# Refining a helical minibinder against a VapC toxin

The starting design is a 66-residue minibinder that lays two helices against a largely helical surface of its target, a type II toxin-antitoxin system VapC family toxin from the TACK group.

Target sequence: MARCREIVLDSSVVVKWFSAEIKSDEALKLLDSYTEGSNALTVSEILFCEVGNALRYKPDYDAQKWKTALAQLYNLHMNVTHLNQDIILRAGEIAYDGKITFYDALPVAIAEHKKTVCITADEETQYKKLQPKGYPIELL

Starting design: SREELRERLRKMEAGSARFTRYMNSEIRRAEEDGDEEEAEKLREALEEWQEFQARVIKKMRKRLAR

Structure prediction before any mutation:
Amino acid sequence: MARCREIVLDSSVVVKWFSAEIKSDEALKLLDSYTEGSNALTVSEILFCEVGNALRYKPDYDAQKWKTALAQLYNLHMNVTHLNQDIILRAGEIAYDGKITFYDALPVAIAEHKKTVCITADEETQYKKLQPKGYPIELL
Amino acid sequence: SREELRERLRKMEAGSARFTRYMNSEIRRAEEDGDEEEAEKLREALEEWQEFQARVIKKMRKRLAR
Repeated sequence: MARCREIVLDSSVVVKWFSAEIKSDEALKLLDSYTEGSNALTVSEILFCEVGNALRYKPDYDAQKWKTALAQLYNLHMNVTHLNQDIILRAGEIAYDGKITFYDALPVAIAEHKKTVCITADEETQYKKLQPKGYPIELL
Repeated sequence: SREELRERLRKMEAGSARFTRYMNSEIRRAEEDGDEEEAEKLREALEEWQEFQARVIKKMRKRLAR
């Protein structure tokens, strides 16, 4: 089969699959590209913690809905990147350079490591801080 | 690759079946306990699970059929 393009996702995109928000339709189209085989989706191994925490505070969520969403996320079998020392230390450099959180730098560091791009839905605190500096980040 | 997509589909189908069995077991337990509010929340969660999984699995099967 033809090789599909690998894309790294920030948690801000993944949360939109499970919570009706602005750009949820765009995020779901990206999920469709994965299920149809035109894109390979890759995430950090801490993504599940990030999504779990974000959904915990959604007003329409309870414990059972939370469990169901996380089970769905695991059942997608996306590529999960192990956070080795090189990736962790690079994310730290990006975080200091961009004046962003370490967690927001992680998917960008993974994208650099894999020579691809990170797609985010976080325009103000991630995309605008990093894109002008030439980091491999795109806005959803 | 098609082989990677087939393996992913097998894993998704197995995980879907396993979670459905878990949810049905939880619904039965809530019903036996007389906790109808919990049973209804579980039934709603199972419906959401099935709709999402059907969306994803159906699209993967369609891709593999081409």

The binder's second helix supplies most of the interface. Its W49, F52 and V56 cover a target patch that includes F18, L31, A71 and L76, while its R55 and K59 form salt bridges with target D32. From the first helix, R8, K11, M12 and F19 also reach the target.

All structures and binding outcomes here come from computational prediction, not from laboratory measurement.

## Trial 1: V56E

What happens when binder V56 becomes glutamate?

Result: Predicted affinity falls sharply, and the starting sequence remains the working design. Valine rests against target T35 and L76, whereas the variant cannot be placed reliably on the target. The likely cause is the cost of burying a charge in a nonpolar contact.

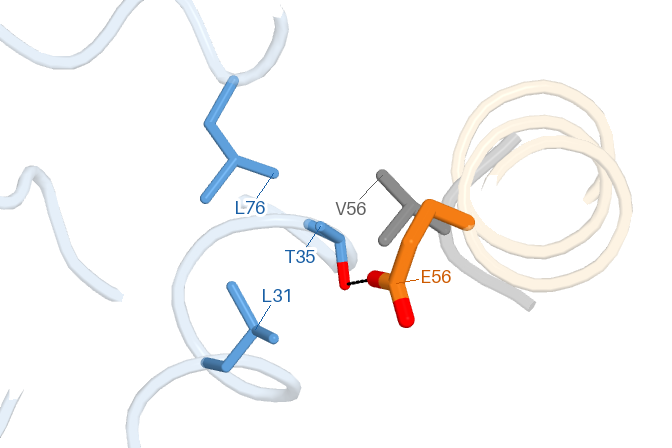
V56E with target L31, T35 and L76, showing the old side chain in gray, the new one in orange and target residues in blue. Here and below, any dashes link polar atoms that lie close in one sampled model; only those that persist from model to model count as bonds in the text.

## Trial 2: K59E

How does reversing the charge at binder position 59 play out?

Result: The replacement is expected to hurt, so lysine stays. Lysine lies against target D32 and forms a salt bridge with it; glutamate only grazes target T35. Losing that pairing and bringing like charges together probably accounts for the drop.

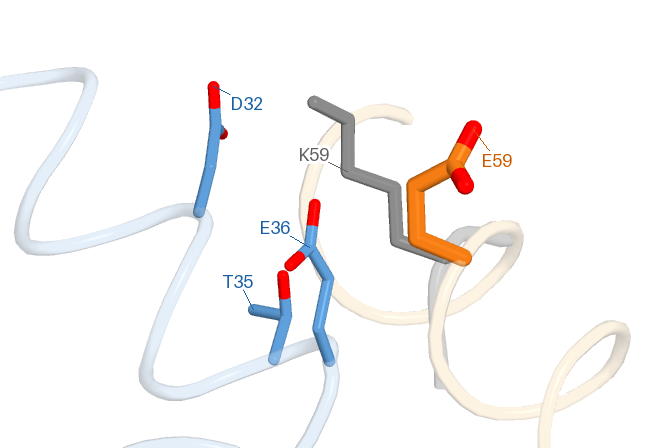
K59E beside target D32, T35 and E36.

## Trial 3: F52L

What does leucine do in place of binder F52?

Result: It underperforms in silico and is dropped. Phenylalanine spans target F18, L31, Q72 and L76, but leucine reaches only F18 and Q72. It seems too small to fill the site, and a new hydrogen bond from the backbone of binder W49 to target Q72 does not compensate.

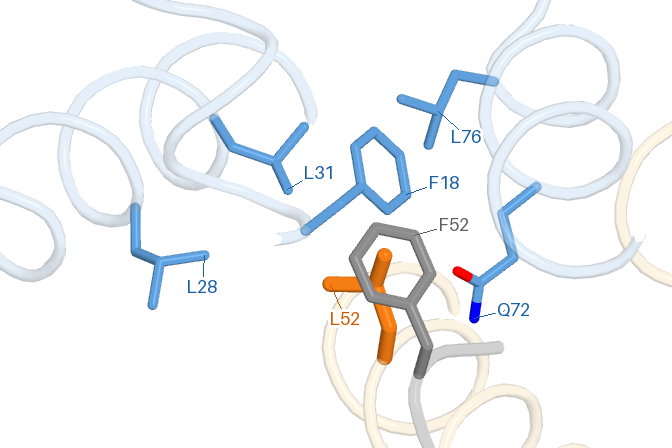
F52L among target F18, L28, L31, Q72 and L76.

## Trial 4: R8P

What follows from putting proline at binder position 8?

Result: Predicted affinity holds about steady, and arginine stays. Arginine leans on target Y34 and hydrogen-bonds to it, while proline merely brushes target Y34 and H77. New contacts may offset the loss: binder M12 and M60 meet target Y34, and binder S1 makes a backbone-to-backbone hydrogen bond with target G37.

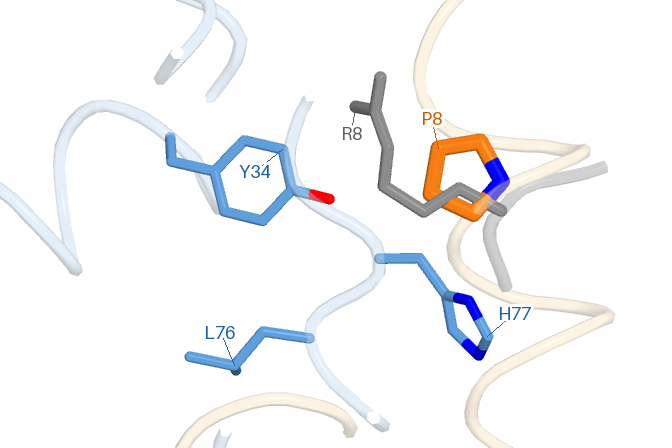
R8P near target Y34, L76 and H77.

## Trial 5: M12F

How does phenylalanine compare with methionine at binder position 12?

Result: Predicted affinity falls, so methionine remains. Both residues touch target L76 and hydrogen-bond through their backbone to target N75, and the ring also presses against N75. Despite new polar contacts elsewhere, binder V56 loses target L76, and the hydrogen bond from binder R8 shifts to the backbone of target Y34. The rigid ring may be displacing its neighbours.

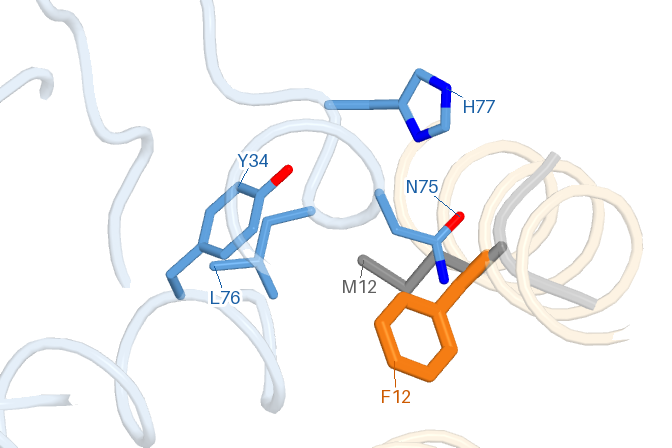
M12F with target Y34, N75, L76 and H77.

## Trial 6: F19Y

What does adding a hydroxyl to binder F19 do?

Result: Predicted affinity rises, and F19Y joins the working design. Phenylalanine contacts target T68 and A71; tyrosine, in this model, contacts only A71. A hydroxyl could suit the polar surroundings, but these contacts do not explain the gain.

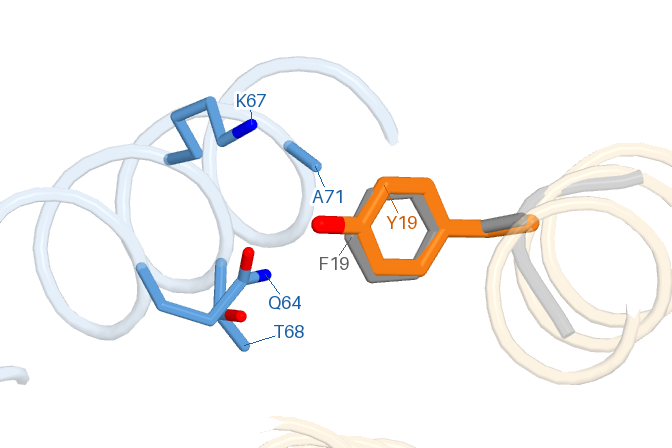
F19Y beside target Q64, K67, T68 and A71.

## Trial 7: L42A

What comes of trimming binder L42 to alanine?

Result: The variant outperforms the working design in silico and takes its place. Alanine keeps leucine's contact with target Q64. Binder E38 gains a hydrogen bond to that glutamine and binder K41 reaches target D62, although binder R55 leaves target L28. The smaller side chain plausibly lets the helix settle against this polar patch.

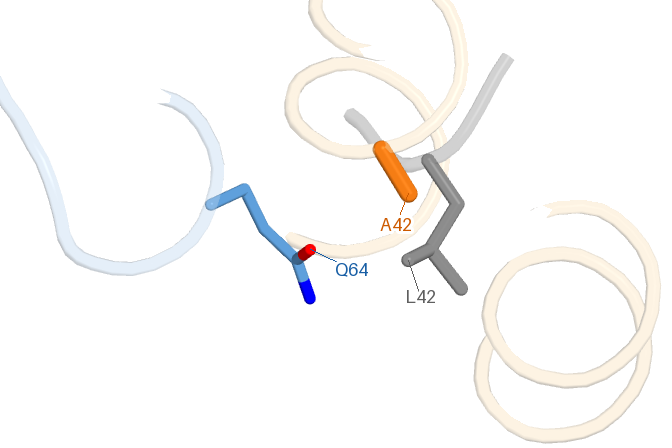
L42A next to target Q64.

## Trial 8: K41Q

Does the charge on binder K41 matter?

Result: Glutamine is expected to make little difference and is not adopted. Like lysine, it lies along target D62 and Q64, and binder E48 picks up a contact with target K65. The positive charge appears dispensable here.

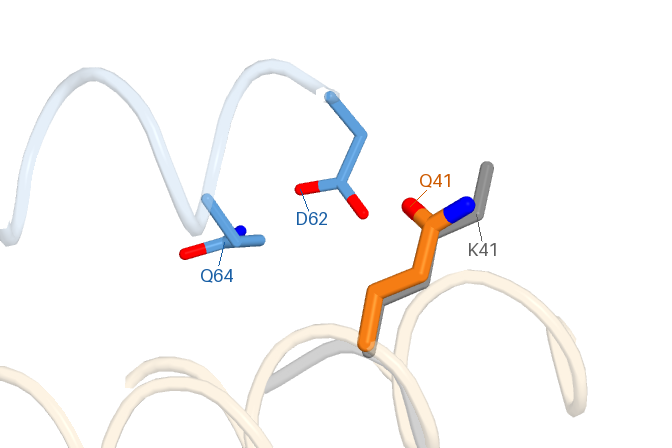
K41Q with target D62 and Q64.

## Trial 9: R63K

How does lysine fare in place of binder R63?

Result: The two perform about equally in silico, so arginine stays. Lysine still touches target E36, but lacks arginine's hydrogen bond to that residue's backbone and its contact with target G37. Binder E48 again meets target K65. The lost contacts seem to count for little.

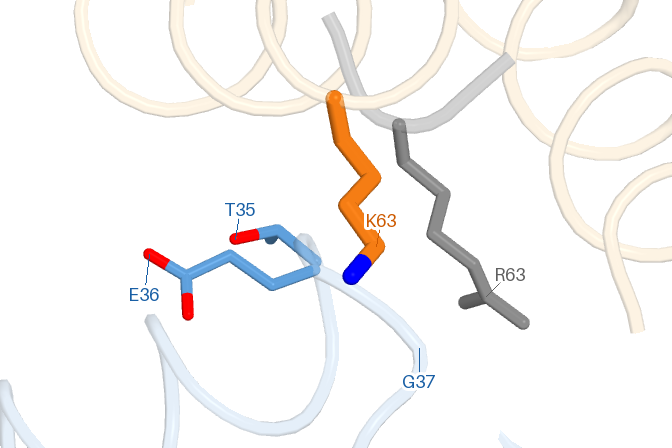
R63K near target T35, E36 and G37.

## Trial 10: M12Y

What does tyrosine do at binder position 12?

Result: It underperforms in silico and is set aside. Tyrosine keeps methionine's contacts, settles against target Q72 and N75, and hydrogen-bonds to Q72. Alongside other gains, binder K11 loses target H77, and binder E48 and Q53 lose hydrogen bonds to target Q72 and N75, respectively. The ring may win its contacts at the expense of existing ones.

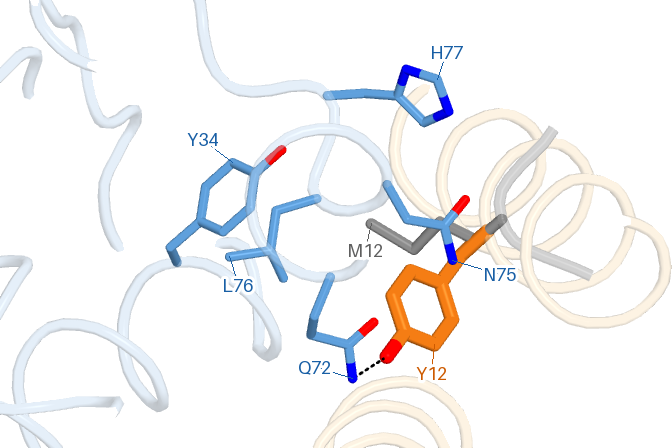
M12Y among target Y34, Q72, N75, L76 and H77.

## Trial 11: M12W

What is the effect of tryptophan at binder position 12?

Result: Predicted affinity falls, and methionine is retained. Tryptophan extends beyond methionine's contacts to target Y34 and T35, and hydrogen-bonds to the backbone of target N75 and L76. However, binder K59 loses its salt bridge with target D32. Aromatic bulk here seems to disturb how the second helix sits.

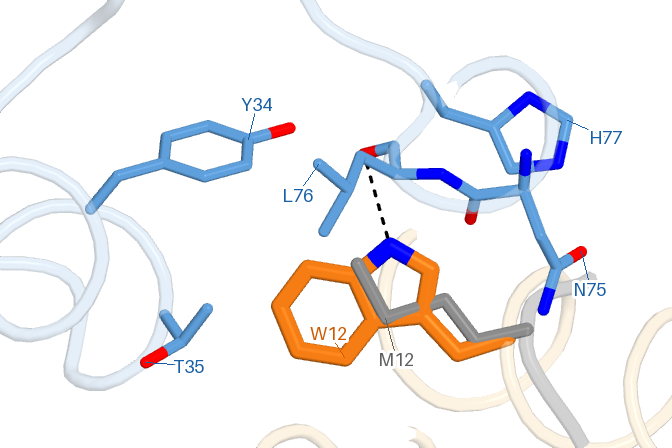
M12W with target Y34, T35, N75, L76 and H77.

## Trial 12: F52L

How does leucine at binder position 52 fare with F19Y/L42A in place?

Result: Predicted affinity falls steeply, so phenylalanine stays. Contacts with target L31 and L76 disappear as before, and now binder A42 also parts from target Q64. This suggests that the ring helps seat the whole helix.

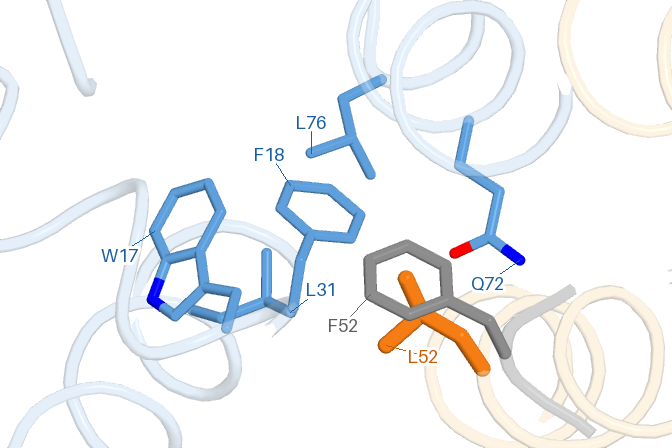
F52L among target W17, F18, L31, Q72 and L76.

## Trial 13: E48M

What happens when binder E48 becomes methionine?

Result: The replacement is expected to help and is carried forward. Glutamate forms a salt bridge with target K65 and a backbone hydrogen bond to target Q72; methionine instead nestles against target K65, T68 and A69. Binder E44 takes over the salt bridge, and binder R55 regains target L28. A flexible nonpolar chain probably fits the carbon-rich parts of this site better.

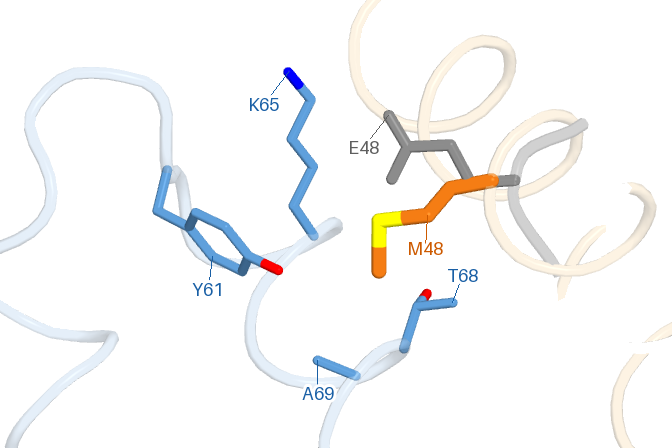
E48M beside target Y61, K65, T68 and A69.

## Trial 14: E51A

What does shortening binder E51 to alanine change?

Result: Predicted affinity is essentially unchanged, and glutamate stays. Neither residue makes lasting contact with the target, which fits the outcome, even though binder F52 is next in the chain.

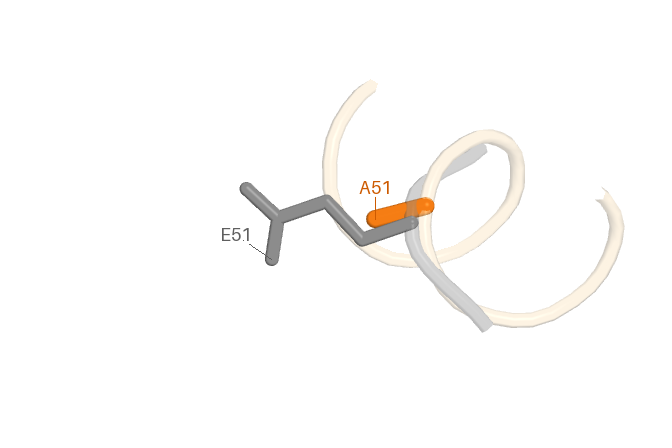
E51A, with no target residue close enough to be drawn.

## Trial 15: E13K

How does the design respond to a charge reversal at binder position 13?

Result: The variant roughly matches the working design in silico and is not kept. Neither glutamate nor lysine consistently touches the target, so the charge presumably has no close partner there.

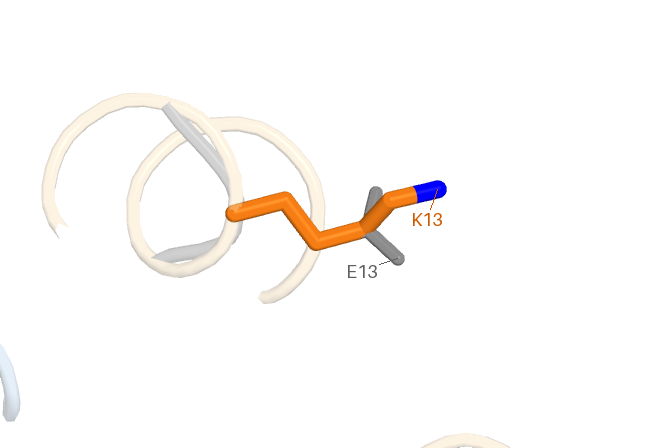
E13K, with no target residue near enough to show.

## Trial 16: R63Y

What does an aromatic ring do at binder position 63?

Result: Tyrosine is expected neither to help nor to hurt, and arginine remains. The ring rests on target E36 without arginine's hydrogen bond to its backbone, further suggesting that this bond is optional.

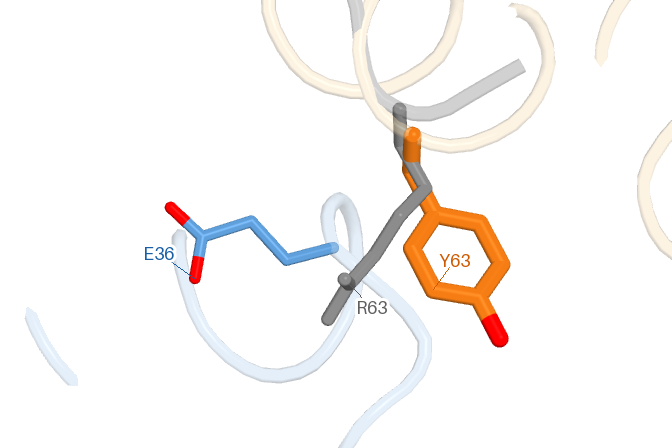
R63Y next to target E36.

## Trial 17: E44D

Does the length of the acidic side chain at binder position 44 matter?

Result: Predicted affinity stays about level, so the working design keeps glutamate. Aspartate loses the salt bridge with target K65 and finds no other stable contact. That pairing apparently adds little, as is common for salt bridges exposed to water.

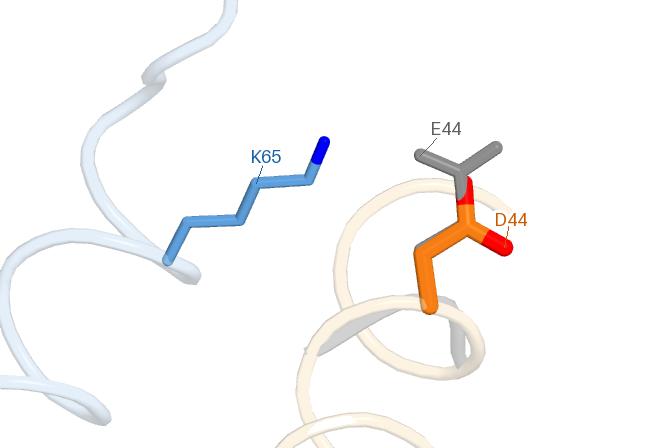
E44D near target K65.

## Trial 18: R63N

How does asparagine compare with binder R63?

Result: It performs much the same in silico and is not adopted. Asparagine preserves both the contact with target E36 and the hydrogen bond to its backbone. The salt bridge between binder E44 and target K65 lapses without evident cost.

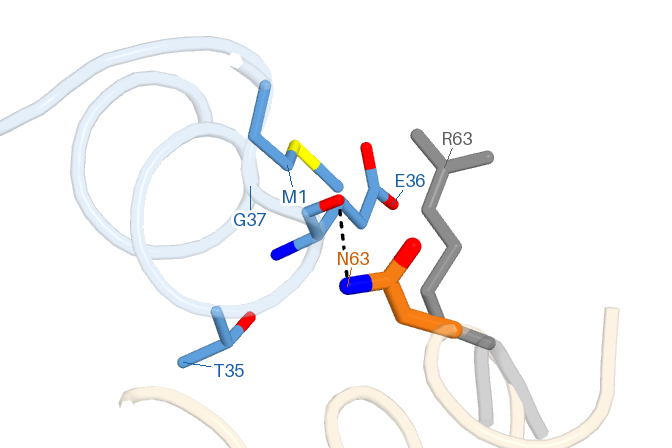
R63N with target M1, T35, E36 and G37.

## The final design

The best design overall is F19Y/L42A/E48M, which far outperforms the start in silico and has a confidently predicted interface.

Final sequence: SREELRERLRKMEAGSARYTRYMNSEIRRAEEDGDEEEAEKAREALEMWQEFQARVIKKMRKRLAR

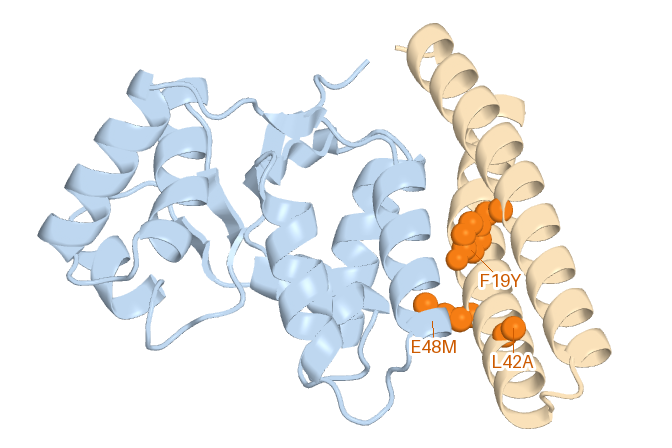
The whole final complex, with the target in pale blue, the binder in pale orange and side chains that differ from the start as orange spheres.

In this model, binder Y19 hydrogen-bonds to the side chain and backbone of target T68, a possible reason for its benefit. Binder Y22 and E26 also make polar contacts with target K67.

## What does this target want from a binder?

The predictions favor a nonpolar core on the binder's second helix: phenylalanine at 52 to reach target F18, L31 and L76, valine at 56 against target T35 and L76, and methionine at 48 along target K65, T68 and A69. Beside this core, they favor a positive residue at binder position 59, facing target D32. Binder W49 and R55 also sit in the interface, but neither is tested by replacement.

Near target Q64 and T68, the predictions favor a small side chain at binder position 42 and tyrosine at 19. At binder position 12, flexible methionine outperforms every aromatic tried in silico, even though the rings touch more of the target.

Binder positions 8, 13, 41, 44, 51 and 63 tolerate the replacements tried, with no predicted gain. The binder changes to avoid, according to the predictions, are an acid at 56 or 59, a smaller side chain such as leucine at 52, and aromatic bulk at 12.